Q: What surface of the target does this nanobody cover?

A: It lies across several strands, a loop and an adjoining helix of a HicB-like antitoxin domain protein from Bacillales. The patch mixes hydrophobic side chains with polar and acidic ones.

Q: Here is the target sequence: MAVYQFYAIIQKVEEDDCYIVTFPDLDNCFTQGYTLVEAVEMAEDVLLTMLDYMEDVGEDIPAASSVEKLKDILPNGASLVNIEIDTDTLT

And here is the starting nanobody: EVQLVESGGGLVQPGRSLTLSCAASGFTIRDYRMGWYRQAPGKQRELVAAIVVAMETYADSVKGRFTISRDNAKNSIYLQMNSLRPEDTALYYCAAADLHRGEPLYWGQGTQVTVSS

Folding the sequences together gives this model.
């Protein structure tokens, strides 16, 4: 299974003038960026490396939650962004 | 030389509190995703809490009882553990991951927390 799709929650933190990226289905997978565009790029990077690591060590990768489940937990002002990566492009 | 040094573990009674500390050297914690993990005997190591900037995440089993915090001036993170239960007994590790990566790059040696009557 080389192509994965997970939703990221991207939320601006005004105090620090940055965007925080979390993956509700992956407890240990989160990062930040200084613009929304950068935050999406960082989301792709951290997801790719996390899933590549989990594949390499044989760790179970959870099923992605549906958008309907996630909309109930989405903080006000946050964005729900679909992130798709292909671990097979890493050789 | 990157180092993460945990302290503050010990033996406590159920329902009591402990504060763990992790002092980092060789890198600036502000640029990393910092976290606490724990491993009980015979179990896999699990994430307890993690922090970037002002965002924190917690394992479901500790939500409402544990609080992670950071002090950039002291290059340290902390774990405030309240309402401790026997199942919180474990070796607690400090860890750091680069913001581009999902997996931790650096680990401390751990500090033991034992919750027993």
């Amino acid at each position: 299974m080389a192509v994965y799709q997970f939703y990221a929650i991207i939320q601006k933190v005004e105090e620090d003038d940055c965007y925080i990226v979390t993956f509700p289905d992956l407890d240990n997978c989160f990062t930040q960026g200084y613009t929304l565009v950068e935050a999406v790029e960082m989301a792709e990077d951290v997801l790719l490396t996390m899933l590549d690591y989990m594949e390499d060590v044989g760790e179970d990768i959870p099923a992605a939650s549906s958008v309907e489940k996630l909309k109930d937990i989405l903080p006000n002002g946050a964005s729900l962004v679909n992130i798709e990566i292909d671990t097979d492009t890493l050789t | 030389e990157v180092q993460l040094v945990e302290s503050g573990g010990g033996l406590v009674q159920p329902g009591r509190s402990l504060t763990l500390s992790c002092a980092a050297s060789g890198f600036t914690i502000r640029d990393y995703r910092m976290g606490w993990y724990r491993q009980a005997p015979g179990k896999q190591r699990e994430l307890v809490a993690a922090i970037v900037v002002a965002m924190e995440t917690y394992a479901d089993s500790v939500k409402g009882r544990f609080t992670i915090s950071r002090d950039n001036a002291k290059n340290s993170i902390y774990l405030q553990m309240n309402s401790l239960r026997p199942e919180d007994t474990a070796l607690y590790y400090c860890a750091a991951a680069d913001l581009h990566r999902g997996e931790p790059l650096y680990w401390g040696q751990g500090t033991q927390v034992t919750v027993s009557s």

How do they meet, and how are mutants judged?

A: Structures and outcomes alike are computed, so each verdict comes from a prediction and none from an experiment. Numbering runs sequentially along each chain, with no antibody scheme.

The binder's Arg33, in CDR1, joins Ala50 and Val52 of CDR2 around target Phe30. Further along CDR2, Met55 rests on target Ile20 and Thr22, while CDR3 reaches the target's helical residues from Met42 to Thr49. Each mutant is compared with the parent sequence, meaning the best design so far.

Q: What happens with Val52Ala, Ala54Lys and Gly102Gln in the binder?

A: This mutant is predicted to bind worse. In the parent sequence, Val52 leans on target Phe30, Ala54 meets target Val13, and the Gly102 backbone hydrogen-bonds to target Thr49. The mutant cannot be placed reliably, but trimming one hydrophobic contact and adding charge at another may be costly.

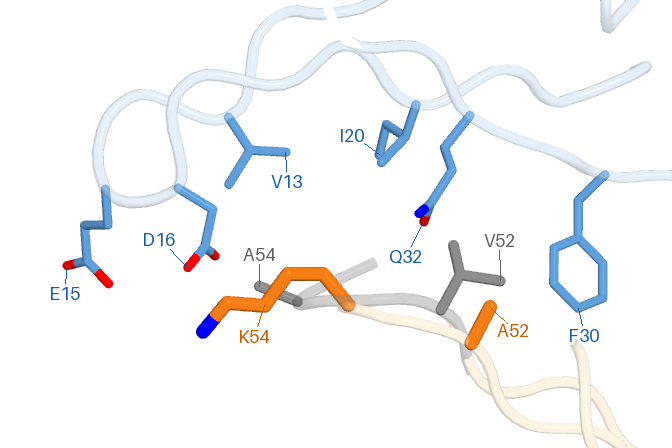
Ala54Lys and Val52Ala are shown near target Val13 and Phe30, with old side chains gray, new ones orange and target residues blue. Each close-up shows one of several predicted models, with close polar atoms joined by dashes; some don't hold up in repeat predictions, and the text doesn't count them.

Q: What about His100Tyr, Arg101Phe and Glu103Leu, all in CDR3?

A: They are predicted to destabilize the complex. Binder His100 touches target Met42 and hydrogen-bonds to Asp45, its backbone bonding to Val46 and Thr49. Binder Arg101 only grazes that helix, and Glu103 lies against target Tyr53. The new contacts are uncertain, though tyrosine may be too large for position 100.

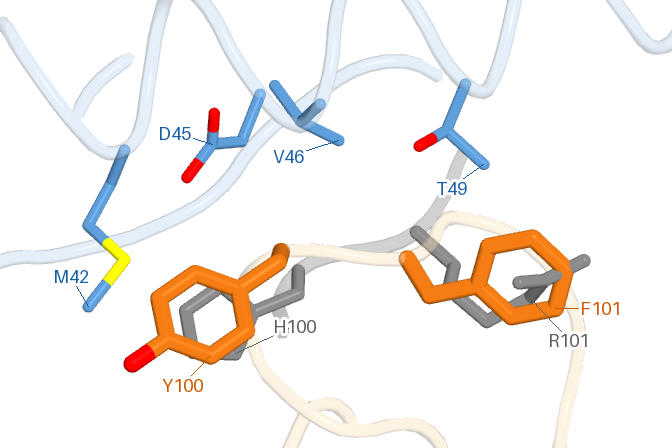
His100Tyr and Arg101Phe appear beside target Met42, Asp45, Val46 and Thr49.

Q: And Ile51Phe, Thr57Asn and Gly102Gln?

A: Predicted binding is worse, with no dependable arrangement. The binder's Ile51 and Thr57 hardly reach target Phe30, so their contacts explain little. Replacing its flexible Gly102 could strain the backbone bond to target Thr49.

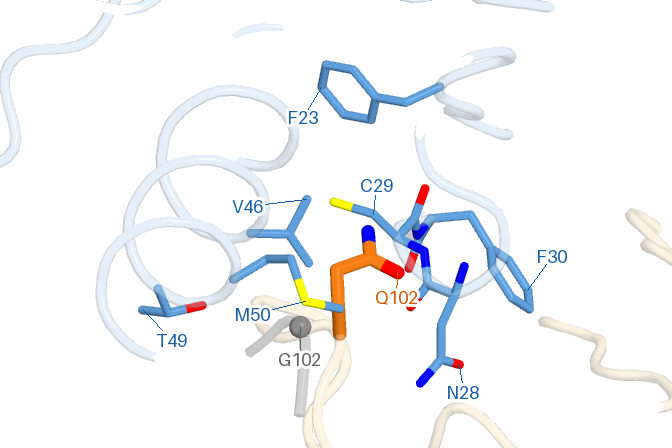
Gly102Gln is laid onto the parent's pose near target Val46, Thr49 and Met50.

Q: How does Met55Ile fare with Glu103Leu?

A: The pair is predicted to bind worse, and where it sits is unclear. Isoleucine branches close to the backbone and may not follow methionine's path across target Ile20 and Thr22. The side chain meeting target Tyr53 changes too, so the blame cannot be assigned.

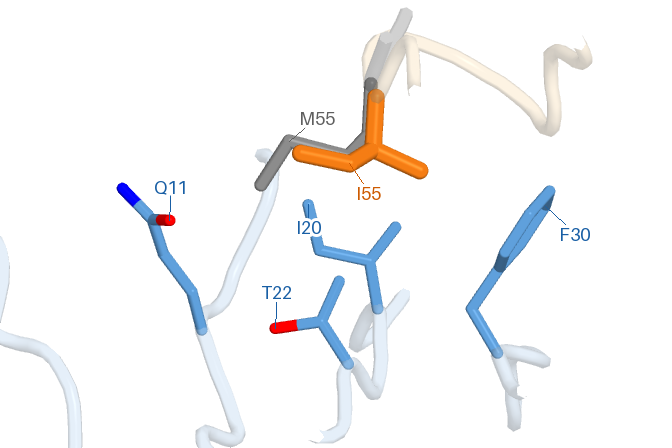
Met55Ile is shown with target Gln11, Ile20, Thr22 and Phe30.

Q: What do Leu99Ser, His100Phe and Arg101Tyr do?

A: They are predicted to destabilize the complex greatly. Binder Leu99 normally lies against target Gln32, its backbone bonded to Thr31. No trustworthy geometry emerges, but serine offers less packing surface, and phenylalanine cannot reproduce histidine's hydrogen bond to target Asp45.

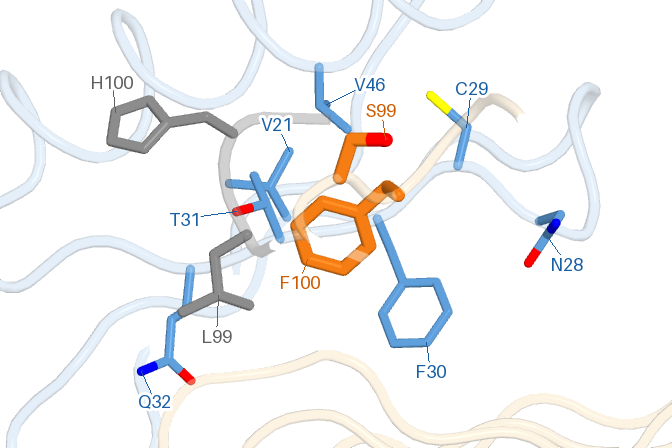
His100Phe and Leu99Ser are overlaid on the parent's pose near target Thr31, Gln32 and Val46.

Q: Suppose Met55Ile comes with Arg101His?

A: That is also predicted to bind worse, and its placement is unresolved. Since binder Arg101 has little contact to lose, suspicion falls on removing methionine from the target's strands, although the mutation is not isolated.

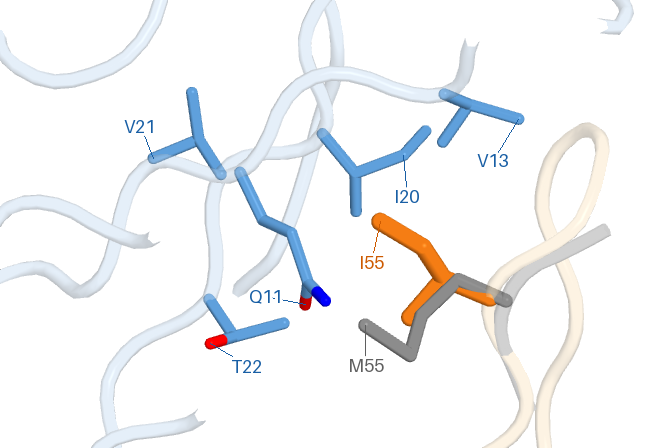
Met55Ile is superimposed on the parent's pose beside target Ile20 and Thr22.

Q: What of Ile51Val, Ala54Tyr and Met55Asn, within CDR2?

A: The complex is predicted to be less stable. A bulky ring replaces the methyl group by target Val13, and a short amide replaces methionine over target Ile20. Either could suit this nonpolar patch poorly, but the modelled structure is too uncertain to tell.

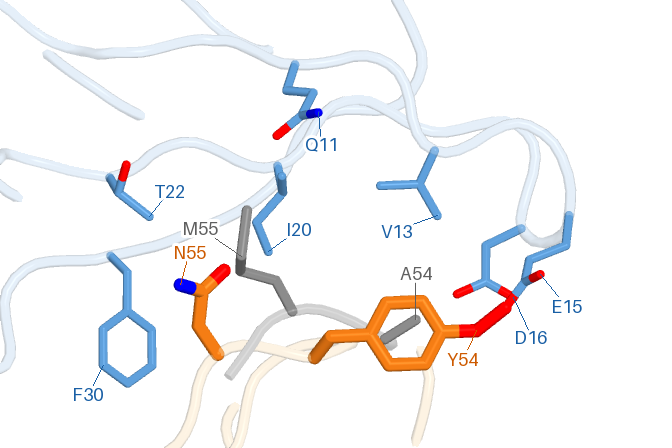
Ala54Tyr and Met55Asn are drawn with target Val13, Ile20 and Thr22.

Q: And Met55His, Thr57Ser and Leu99Val?

A: Worse binding is predicted, without a settled position on the target. Histidine is more rigid and polar than the methionine on target Ile20 and Thr22, and valine may fall short of target Gln32. Binder Thr57 has only a marginal contact to give up.

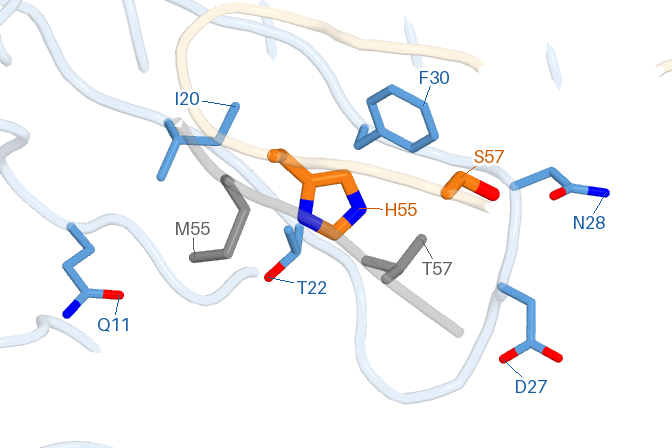
Met55His and Thr57Ser appear near target Ile20, Thr22, Asn28 and Phe30.

Q: How about Ile51Glu with Leu99Phe?

A: Together they are predicted to destabilize the complex, leaving the new contacts unknown. Binder Ile51 scarcely meets the target, so a charge there might instead disturb the nanobody's own packing. Phenylalanine may also fit less well than leucine against target Gln32.

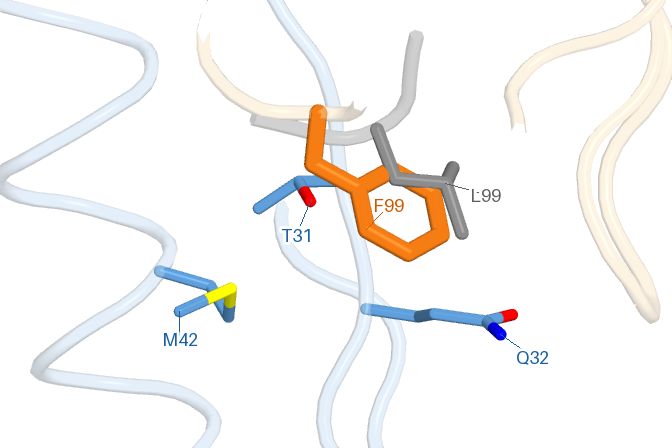
Leu99Phe is shown beside target Thr31, Gln32 and Met42.

Q: What follows from Arg33Asp, Ala54Asn and His100Ile?

A: This mutant is predicted to bind far worse. Binder Arg33 lies along target Phe30 and hydrogen-bonds to its backbone, which short, negative aspartate is unlikely to manage. The side chains facing target Val13 and Asp45 change as well, and no reliable structure separates these effects.

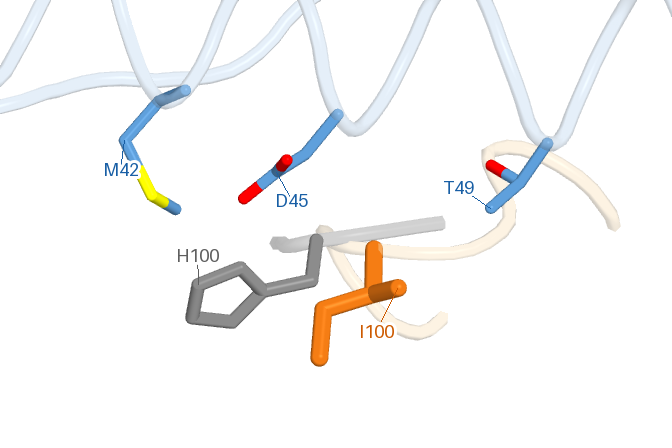
His100Ile is laid onto the parent's pose by target Met42, Asp45 and Thr49.

Q: And Arg33Tyr with Ala50Val?

A: The prediction is a less stable complex of uncertain geometry, so the starting design remains the parent sequence. Both original residues touch target Phe30. Tyrosine may lose arginine's bond to the target backbone, and valine may crowd the ring.

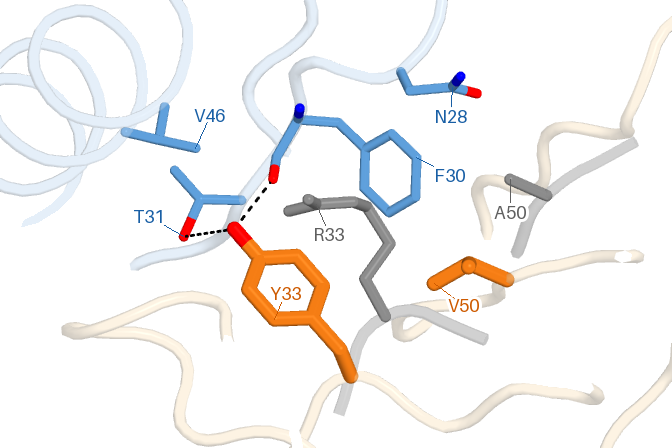
Arg33Tyr and Ala50Val are drawn near target Asn28, Phe30 and Thr31.

Q: What about Ala54Ile, Arg101His and Glu103Leu?

A: This mutant is predicted to bind far better and becomes the parent sequence. Binder Ile54 reaches target Ile20, where alanine meets Val13. In CDR3, His101 settles against target Thr49, which arginine only brushes, and Leu103 joins it, replacing glutamate's contact with target Tyr53.

Elsewhere, binder Arg30 gains a salt bridge to target Asp16, and binder Asp31 a hydrogen bond to target Tyr34. Binder Arg33 switches from the backbone of target Phe30 to that of Asn28, while the binder's Leu47 and Ala50 lose their packing. Closer hydrophobic fit plausibly helps, but no single mutation earns the credit. Both CDR3 mutations also occur in earlier losing mutants, so their company matters.

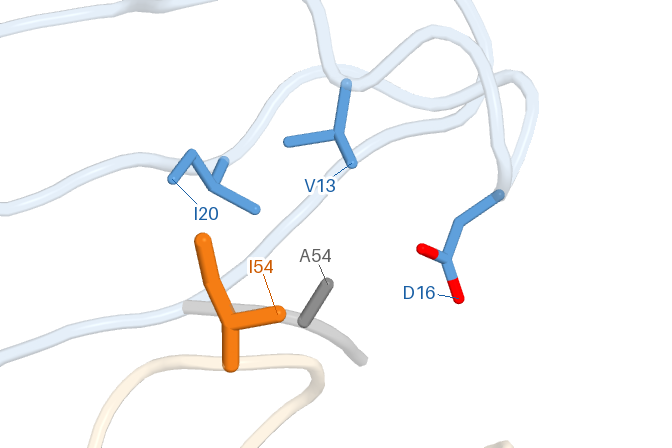
Ala54Ile is shown with target Val13, Asp16 and Ile20.

Q: From that parent, what do Arg30Trp, Arg33Gly and Ala50Asp do?

A: They are predicted to destabilize the complex severely, and no clear docking emerges. Tryptophan cannot keep the salt bridge to target Asp16, and glycine has no side chain to offer target Asn28 or Phe30. Aspartate would also put a charge near that ring.

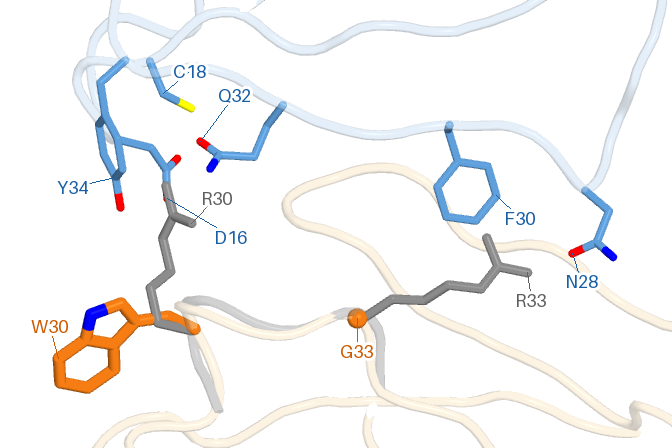
Arg30Trp and Arg33Gly are overlaid on the parent's pose near target Asp16, Asn28 and Phe30.

Q: How do Ile54His and Met55Leu fare?

A: Much worse binding is predicted. Both parent residues touch target Ile20, with methionine also spanning target Thr22, Phe30 and Thr31. The mutant's contacts are unresolved, but a polar ring and a shorter, branched chain may cover these strands less well.

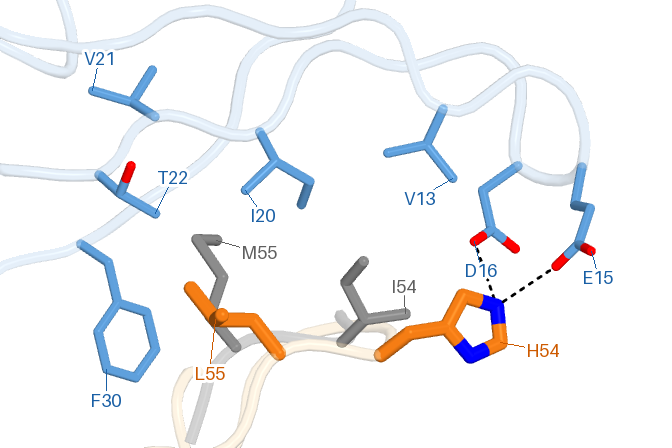
Met55Leu and Ile54His appear beside target Val13, Ile20, Thr22 and Phe30.

Q: What about Val53Ser with His100Val?

A: The pair is predicted to stabilize the complex and is carried into the parent sequence. Binder Val53 sits against target Asp16, Cys18, Ile20 and Gln32, whereas serine hydrogen-bonds to Asp16, a natural partner for a hydroxyl. Binder Val100 nestles against target Met42 and Asp45, giving up histidine's bonds to Asp45 and the Val46 backbone.

Meanwhile, binder Arg30 trades its salt bridge for hydrogen bonds to the backbone of target Asp16 and Asp17, and its own backbone bonds to target Gln32. Binder Arg33 loses its bonds to target Asn28. Either mutation, or this wider adjustment, could supply the gain.

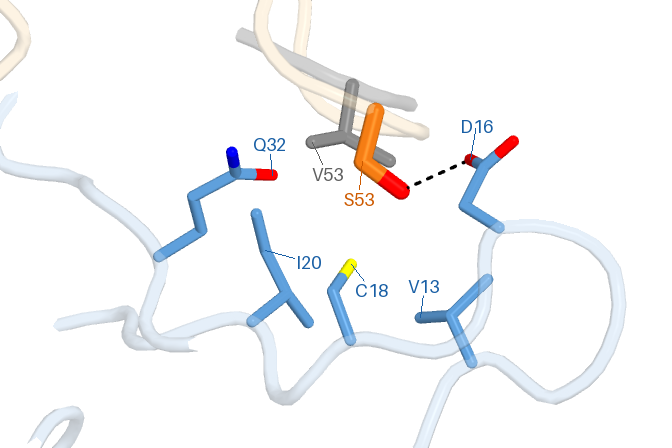
Val53Ser is drawn among target Asp16, Cys18, Ile20 and Gln32.

Q: And then Ser53Gly, Met55Gly and Val100Tyr?

A: That mutant is predicted to bind far worse and cannot be positioned with confidence. The glycines remove the hydroxyl facing target Asp16 and the cover over target Ile20, Thr22 and Phe30, and probably loosen CDR2. Tyrosine may again crowd the target's helix.

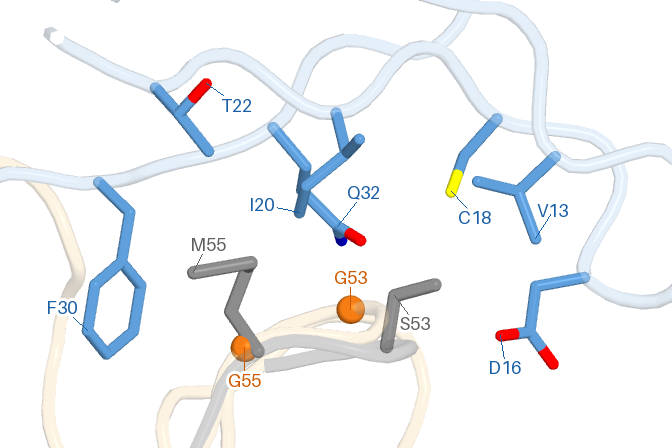
Met55Gly and Ser53Gly are superimposed on the parent's pose near target Asp16, Ile20, Thr22 and Phe30.

Q: What happens with Thr28Ser, Arg33Gln and Val100His?

A: They are predicted to destabilize the complex. Binder position 28 makes no lasting contact either way. Gln33 only skims target Phe30, without arginine's bond to its backbone, while binder His100 recovers its bonds to target Asp45 and Val46. The binder also loses contacts from Met55 to target Phe30, Asn72 to target Asp16, and Leu99 to target Met42. The restored bonds apparently do not offset these losses.

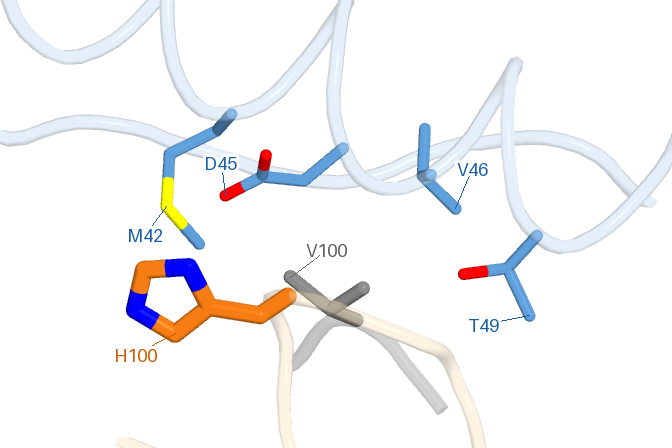
Val100His is shown against target Met42, Asp45, Val46 and Thr49.

Q: How about Ser53Ala and Met55Val?

A: Predicted binding is worse. Alanine still touches target Asp16 but loses the hydrogen bond, while valine meets the same target residues as methionine. The missing hydroxyl is the visible difference, though valine's smaller surface may also matter.

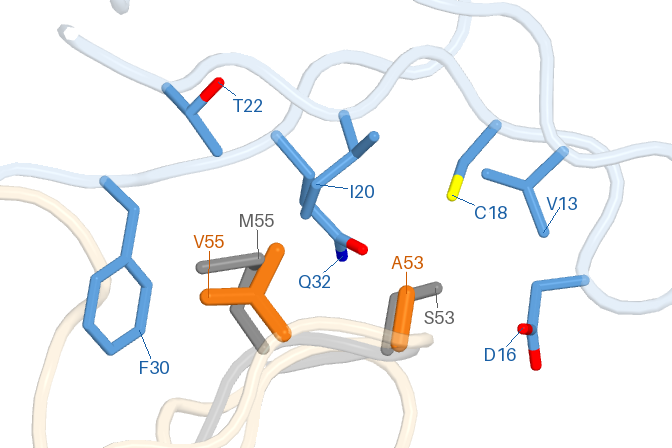
Met55Val and Ser53Ala appear with target Asp16, Ile20, Thr22 and Phe30.

Q: And Arg33Lys with Val100Thr?

A: These are predicted to destabilize the complex greatly. Lysine stays against target Phe30 but hydrogen-bonds to target Asn28 instead of the Phe30 backbone. Threonine keeps valine's neighbors while bringing a hydroxyl to the site by target Met42. Binder Asn72 loses its bond to target Asp16, and binder His101 its packing against target Thr49. Such modest changes only partly explain so large a drop.

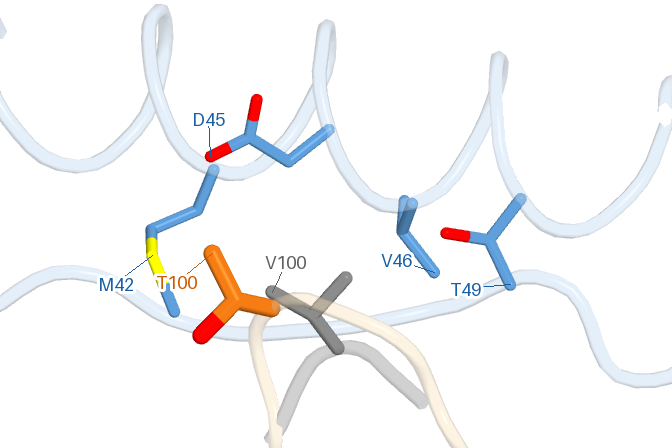
Val100Thr is drawn beside target Met42, Asp45, Val46 and Thr49.

Q: Which design comes out best overall?

A: The one carrying Val53Ser, Ala54Ile, His100Val, Arg101His and Glu103Leu. It is predicted to bind far better than the start, with moderate confidence in the modelled interface.

Its sequence is: EVQLVESGGGLVQPGRSLTLSCAASGFTIRDYRMGWYRQAPGKQRELVAAIVSIMETYADSVKGRFTISRDNAKNSIYLQMNSLRPEDTALYYCAAADLVHGLPLYWGQGTQVTVSS

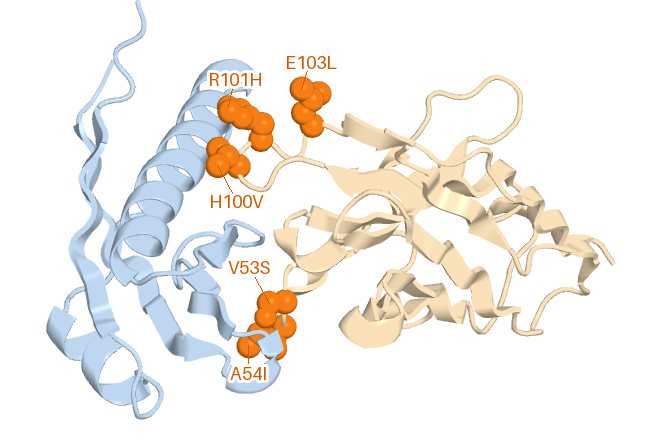
The whole final complex shows the target in pale blue and the binder in pale orange, with side chains that differ from the start as orange spheres.

Q: So what does this target want from a binder?

A: The predictions favor hydrophobic cover over its strands, edged with hydrogen bonds. In the binder, that means Val52 against target Phe30, Ile54 on target Val13 and Ile20, and long, flexible Met55 across target Ile20, Thr22 and Phe30. Arginine is favored at 33, where it both lies on target Phe30 and bonds to its backbone. Target Asp16 takes polar partners, the binder's Ser53, Arg70 and Asn72, while the binder's Arg30 and Asp31 engage target Tyr34. In CDR3, the favored arrangement has Leu99 bridging strand and helix, compact Val100 by target Met42, and His101 on target Thr49.

The predictions argue against replacing the binder's Arg33, Met55 or Leu99, putting polar or aromatic residues at 54, or placing phenylalanine or tyrosine at 100, where even isoleucine and threonine appear only in losing mutants. Because every mutant combines mutations, these preferences are inferences, firmest where varied substitutions point the same way.